The target is a SpoIIAA-like protein from Flavobacterium: MIQIIDAPENVVAFRALGEVTAHDYKTIIAPAVKQLVAKIDEINFLFLIDTDLENFTATAWLEDAFIGLKNFGKWNRAAIVTDSERAISFTNAFSYVVPGNFKGFKKDAFDEALHWVQGLPEQAIENY

The starting design is a 63-residue minibinder: DAYYRYVLYRAFELAVEYPGEEGGLEELLRLARRLEPERRERIEKAARAAFEFFRELERRRRQ

Structure prediction before any mutation:
Amino acid sequence: MIQIIDAPENVVAFRALGEVTAHDYKTIIAPAVKQLVAKIDEINFLFLIDTDLENFTATAWLEDAFIGLKNFGKWNRAAIVTDSERAISFTNAFSYVVPGNFKGFKKDAFDEALHWVQGLPEQAIENY
Amino acid sequence: DAYYRYVLYRAFELAVEYPGEEGGLEELLRLARRLEPERRERIEKAARAAFEFFRELERRRRQ
Repeated sequence: MIQIIDAPENVVAFRALGEVTAHDYKTIIAPAVKQLVAKIDEINFLFLIDTDLENFTATAWLEDAFIGLKNFGKWNRAAIVTDSERAISFTNAFSYVVPGNFKGFKKDAFDEALHWVQGLPEQAIENY
Repeated sequence: DAYYRYVLYRAFELAVEYPGEEGGLEELLRLARRLEPERRERIEKAARAAFEFFRELERRRRQ
């Protein structure tokens, strides 16, 4: 399932737990992203993966890609918070083909991820 | 940029659905032939990473 996390007005933030499906993406993530784009014309996005990657269904992965590409050019900062090195590496590879700043963070760096994804100035913490 | 996004989505679709299939990468490279060399190279790199990622994910599900 996907839960909405409290976040600044310019950020949409989510927590994944248990099984993650295309329905979760379509009903929770997609509407929030659409509303954010309508409001500020860019996407600052945080995703806390608090479940195993194996719990994402195949259709969930496809819906993730669909939302990413439907909003091509709108992605400003996207923080993927996970302890999976493979997910972090995949996120970095994704940045080669879609414009935007896509970064992986460890779960213990959640506050750093939220700070960064807000688009704070250069005097913000530099931990990477 | 419509065709570029289509090719990217097909790359994800093939990697997610057929991570171990040799024909998936071949089909992707055929589709990418119409793109500029720089975009084609970027797609090839990202696609190889995606196939490896989803292949490993499938392997872990078997455990």

The site is largely helical and hydrophobic. Binder helix 1 lies along target residues A58, W61, L62, A65, F66, L69 and F72. Binder helix 3 runs from target Y96 and V97, across F90, W61 and L53, to a charged edge formed by E54 and R86. The structures and effects on binding are a prediction model's presumably sensible guesses, and none has been measured.

Each candidate is made from the working design, the best so far, and compared with it.

## Candidate 1: Y9W

Y9W, in helix 1, leaves predicted affinity about the same. The tyrosine rests against target A65, F66 and L69, and the larger tryptophan keeps these partners while reaching L62. The added contact brings no clear benefit, so the starting sequence remains the working design.

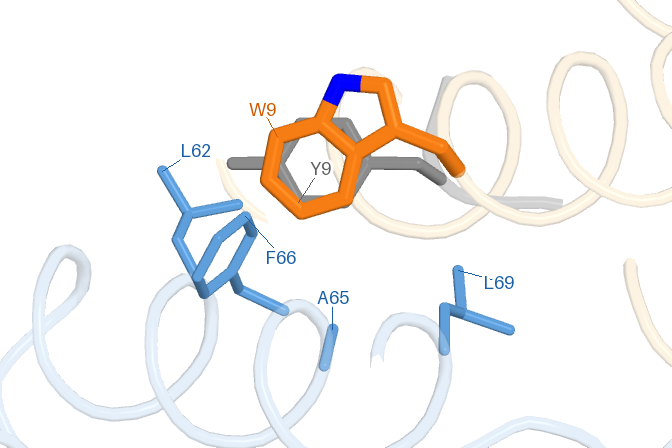
Y9W, with the old side chain in gray, the new one in orange, and target L62, A65, F66 and L69 in blue. Dashes in these pictures mark polar contacts in a single prediction; the text follows the consensus of the predictions, so the two can differ.

## Candidate 2: Y9W, F12M, E56D

Combining Y9W with F12M and E56D is predicted to improve binding. W9 again reaches target L62. Nearby in helix 1, the flexible M12 keeps the phenylalanine's contacts with target A65 and F90 but exchanges F94 for W61. In helix 3, E56 merely lies against target R86, whereas the shorter D56 forms a salt bridge with it.

Since Y9W alone is neutral, the gain probably needs one or both of the other replacements. All three enter the working design.

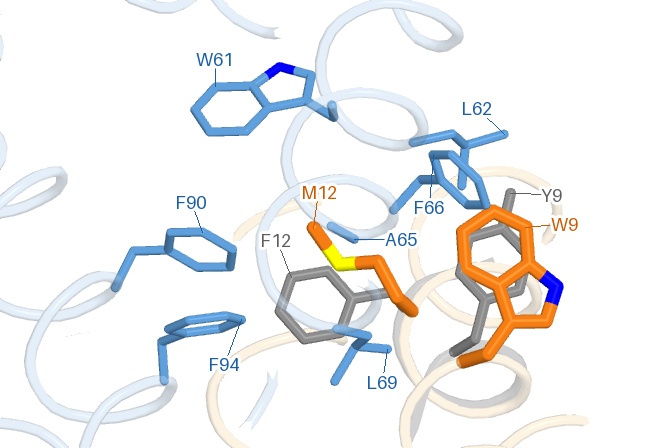
Y9W and F12M among target W61, L62, A65, F66, L69, F90 and F94.

## Candidate 3: D1V, Y4F, W9D

With D1V, Y4F and W9D, the design ranks far worse and cannot be placed reliably on the target. D1, in a loop, only grazes target F72, and Y4F keeps an aromatic ring but removes the hydroxyl that probably bonds to the backbone of target V97. W9D is chemically the most drastic, offering a charge to the nonpolar target residues L62, A65, F66 and L69. That is a plausible cause, though not an isolated one, and nothing is kept.

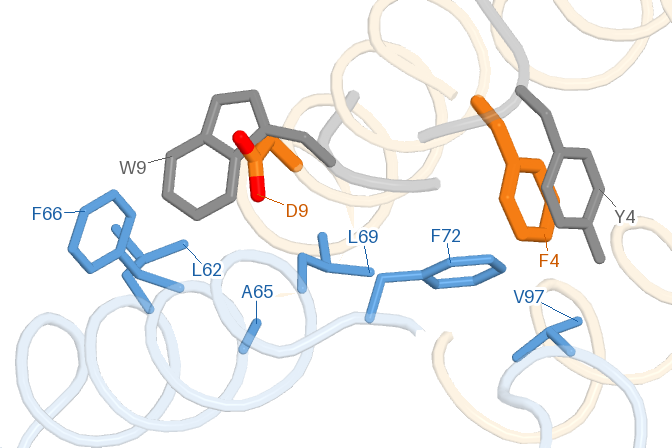
W9D and Y4F beside target L62, A65, F66, L69, F72 and V97.

## Candidate 4: Y4D

Predicted affinity falls with Y4D alone. Near the start of helix 1, the tyrosine leans on target F72 and hydrogen-bonds to the backbone of target V97. Aspartate makes no lasting contact, presumably being too short and polar for either role, and binder M12 also loses target W61. Y4 stays.

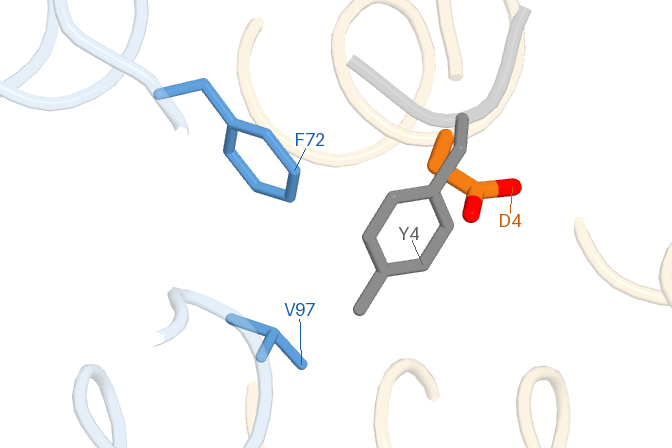
Y4D near target F72 and V97.

## Candidate 5: E17H, R42P, F54W

E17H, R42P and F54W bring a large predicted loss, leaving no dependable model of the complex. In the working design, E17 of helix 1 brushes target L62. In helix 3, R42 bonds to the backbone of target Y96, and F54 sits against target W61 and F90. Proline may disrupt the helix, and tryptophan may crowd the aromatic contact. The candidate is dropped.

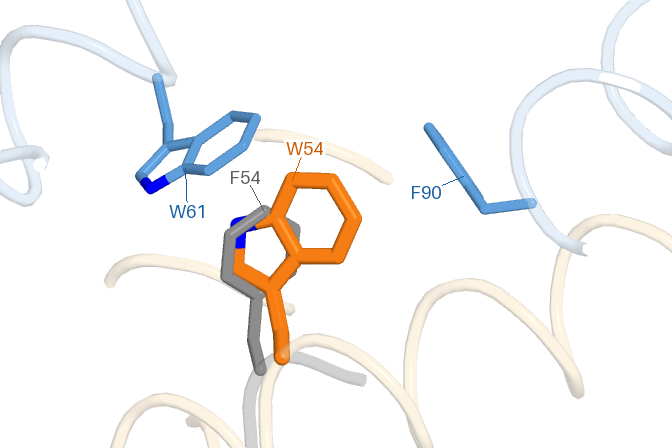
F54W next to target W61 and F90.

## Candidate 6: R42Y, F54W, R61N

When F54W is joined by R42Y and R61N, predicted binding is much weaker, and the binder's position is again uncertain. The two helix 3 arginines hydrogen-bond to the target backbone, R42 at Y96 and R61 at F56, and their replacements may not reach the same atoms. F54W is shared with the previous candidate, which makes it a suspect without proving the case. The working design is unchanged.

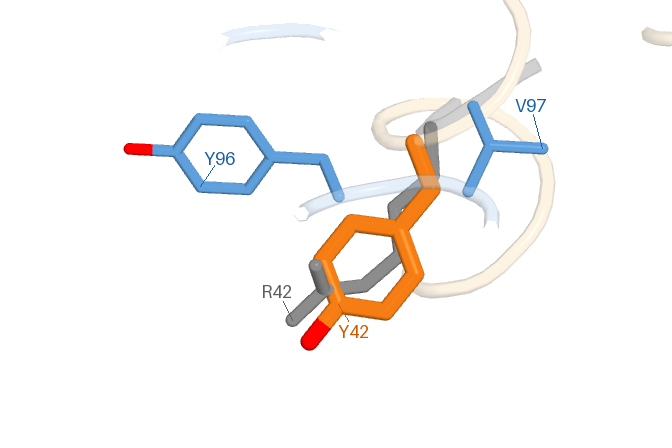
R42Y beside target Y96 and V97.

## Candidate 7: W9Y, M12Y, L57R

W9Y, M12Y and L57R make predicted affinity fall sharply. Y9 keeps target F66 and L69 but loses L62 and A65, while Y12 trades target W61 for F94. In helix 3, R57 still meets target W61 and bonds to the backbone of target F56, but gives up the leucine's packing against target L53 and E54. Binder R42 and R61 lose their bonds to the target backbone.

A new hydrogen bond apparently cannot repay the disturbance across both helices, and the set is discarded.

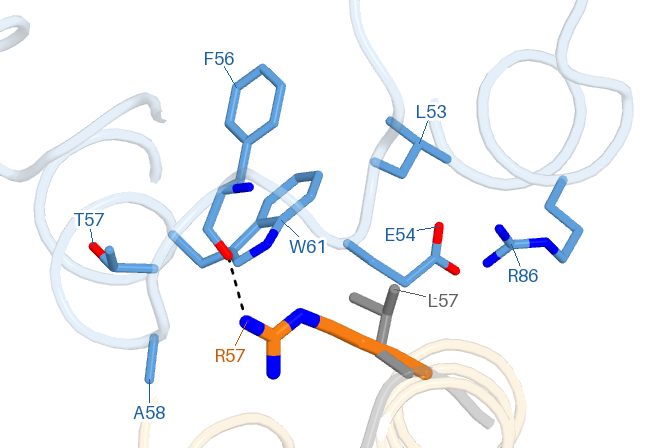
L57R among target L53, E54, F56, W61 and R86.

## Candidate 8: I43V, F53E, F54Y

The helix 3 replacements I43V, F53E and F54Y rank far worse, with no credible bound arrangement. I43 only skims target V97, but F53 nestles among target L53, W61, R86 and F90, with binder F54 sharing W61 and F90. Putting a charge and a hydroxyl into this aromatic cluster probably costs too much, since polar groups must shed water to be buried. None is carried forward.

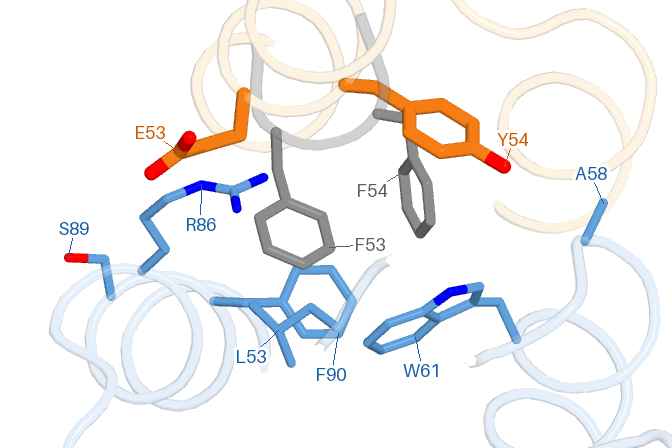
F53E and F54Y, laid onto the earlier design's pose, with target L53, W61, R86 and F90.

## Candidate 9: R5W, M12N, A46G

R5W, M12N and A46G are predicted to impair binding severely, and the new contacts cannot be assigned. Beforehand, R5 meets target F72, M12 meets target W61, A65 and F90, and A46 meets target V97. Asparagine may be too polar for its surroundings, while glycine removes a methyl group and may loosen helix 3. The working design stands.

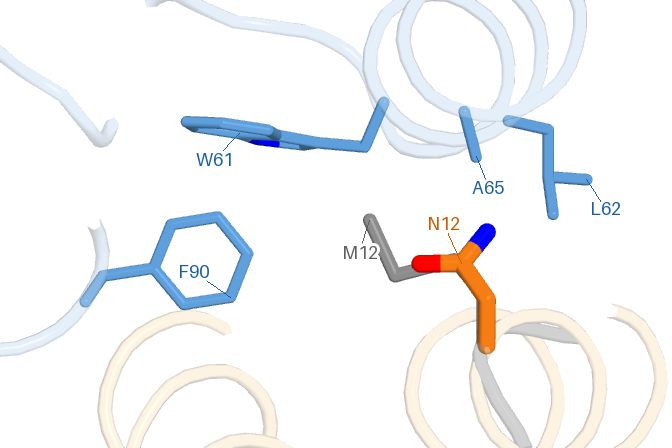
M12N facing target W61, L62, A65 and F90.

## Candidate 10: L28V

L28V, on its own, gives a predicted gain. This position is in helix 2, and neither side chain has a steady partner on the target. Binder R42 even loses its bond to the backbone of target Y96, so the contacts do not explain the result. An effect on the binder's own packing is possible. V28 joins the working design.

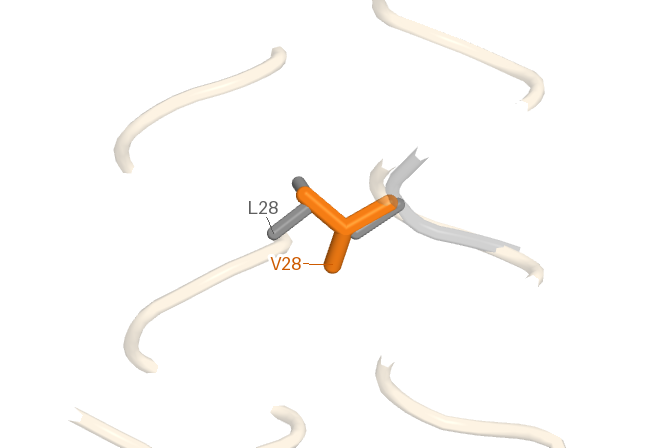
L28V, with no target residue close enough to be drawn.

## Candidate 11: R5L, W9Y, A49V

Predicted affinity rises with R5L, W9Y and A49V. L5 keeps the contact with target F72 using a wholly nonpolar side chain, while Y9 gives up target L62. In helix 3, V49 settles against target A93, which alanine hardly reaches, and binder A46 now meets it too. Binder V16 and E17 lose target W61 and L62, respectively.

Better hydrophobic packing at target F72 or A93 may outweigh these losses, but no single replacement can be credited. All three are adopted.

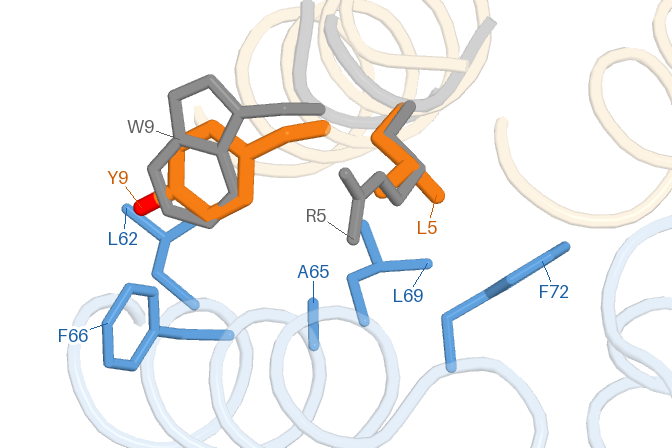
W9Y and R5L along target L62, A65, F66, L69 and F72.

## Candidate 12: L5F, V16K, R60K

Together, L5F, V16K and R60K rank much worse and yield no trustworthy complex. L5F stays hydrophobic at a position facing target F72, and R60K stays positive at one facing target E54 and R86. V16K changes character most, putting a long, charged side chain where valine in helix 1 fits against target A58 and L62. It is the likeliest cause on chemical grounds, and the set is rejected.

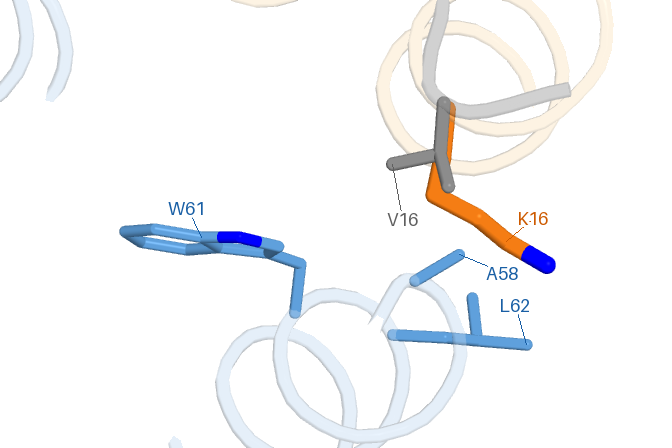
V16K near target A58, W61 and L62.

## Candidate 13: Y9W, A11L, L57I

With Y9W, A11L and L57I, predicted binding is stronger. W9 regains target L62, and I57 keeps the leucine's partners, target L53, E54 and W61. Position 11 in helix 1 has no steady target contact before or after. Binder I43 closes onto target V97, while binder M12 loses target W61.

Because Y9W is neutral when tried alone, the gain may involve L11 supporting the fold or isoleucine fitting differently. This candidate becomes the working design.

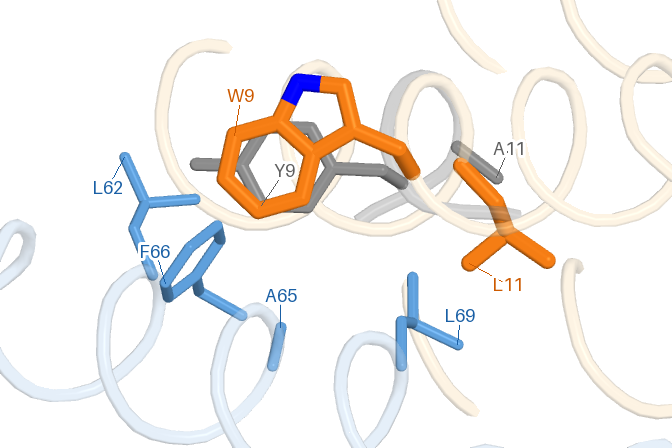
Y9W and A11L, with target L62, A65, F66 and L69.

## Candidate 14: E17S, F53N, R60E

E17S, F53N and R60E produce a predicted loss. S17 lets go of target L62. N53 keeps target R86 and F90 and hydrogen-bonds to S89, but loses the ring's contacts with target L53 and W61. E60 turns a repulsion with target R86 into a salt bridge, only to face the like charge of target E54.

Packing shifts elsewhere too: binder V49 and I57 gain contacts, while M12 and I43 lose some. The new polar bonds seem not to compensate for the missing hydrophobic surface, and the replacements are left behind.

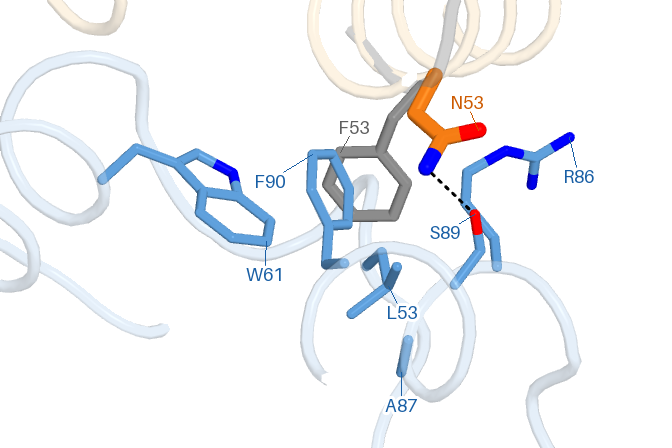
F53N among target L53, W61, R86, S89 and F90.

## Candidate 15: L5F, M12Q, F53W

Under L5F, M12Q and F53W, predicted affinity falls steeply, and no reliable placement emerges. Glutamine brings a polar amide to the position facing target A65 and F90. Tryptophan may overfill the space between target L53, W61, R86 and F90, and L5F, beside target F72, cannot be cleared either. None is retained.

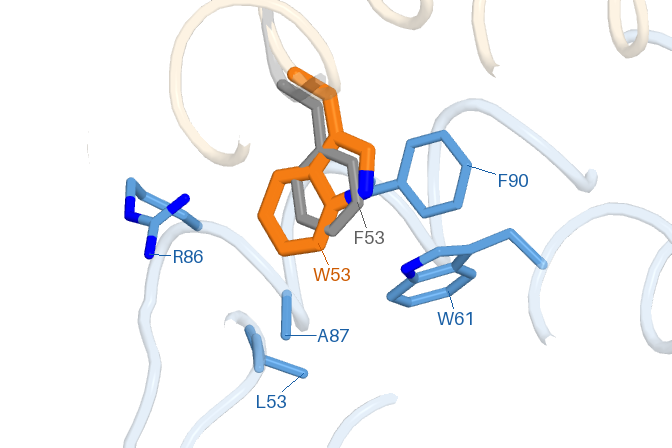
F53W beside target L53, W61, R86 and F90.

## Candidate 16: I43V

By itself, I43V ranks about the same. Shortening this helix 3 side chain reduces its packing against target V97 to a glancing touch, apparently at little cost. This suggests that the loss in candidate 8 stems mainly from F53E, F54Y or both, although the background differs. I43 stays.

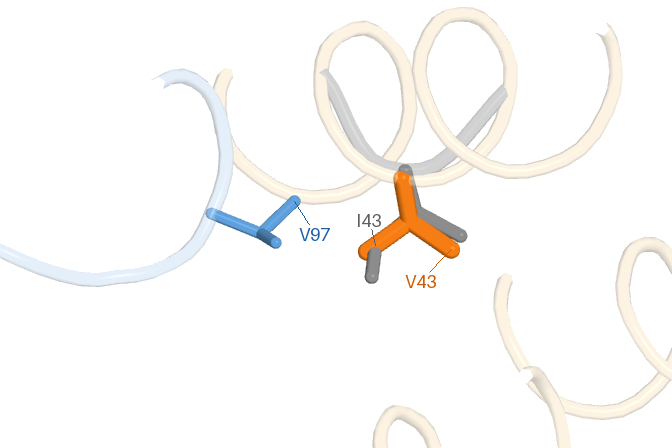
I43V next to target V97.

## The resulting design

Candidate 13 is the best overall and ranks far better than the start, carrying R5L, Y9W, A11L, F12M, L28V, A49V, E56D and L57I. Its interface is predicted with confidence.

Its sequence is: DAYYLYVLWRLMELAVEYPGEEGGLEEVLRLARRLEPERRERIEKAARVAFEFFRDIERRRRQ

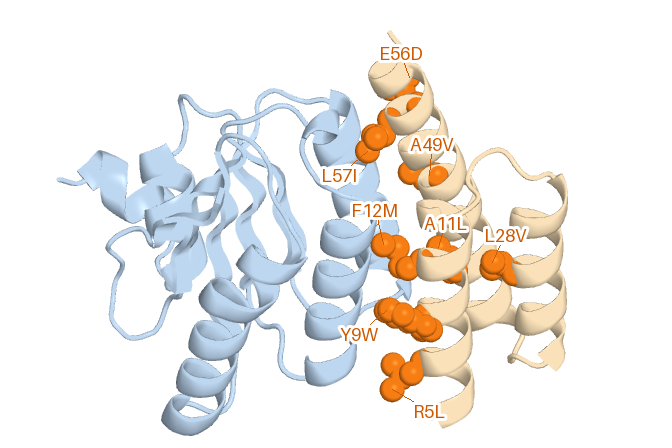
The final complex, with the target in pale blue, the binder in pale orange, and side chains that differ from the start as orange spheres.

## What this target wants

The predictions favor a broad hydrophobic face built from binder helices 1 and 3. On helix 1, Y4 has the most direct support, engaging target F72 and the backbone of V97. Binder L5, L8, M12 and V16 supply nonpolar packing, and position 9 accepts tyrosine or tryptophan against target F66 and L69.

On helix 3, the favored pattern is phenylalanine at 53 and 54 against target W61 and F90, leucine or isoleucine at 57, and compact nonpolar residues at 46 and 49 facing target V97 and A93. Charged side chains suit the margins, where binder D56 pairs with target R86 and binder R42 and R61 can bond to the target backbone. Away from the interface, valine is preferred to leucine at 28.

The predictions disfavor aspartate at binder position 4. With less certainty, because these replacements come in groups, they also argue against charged or strongly polar residues at 9, 12, 16, 53 and 57, larger rings at 5, 53 and 54, and proline or glycine within helix 3.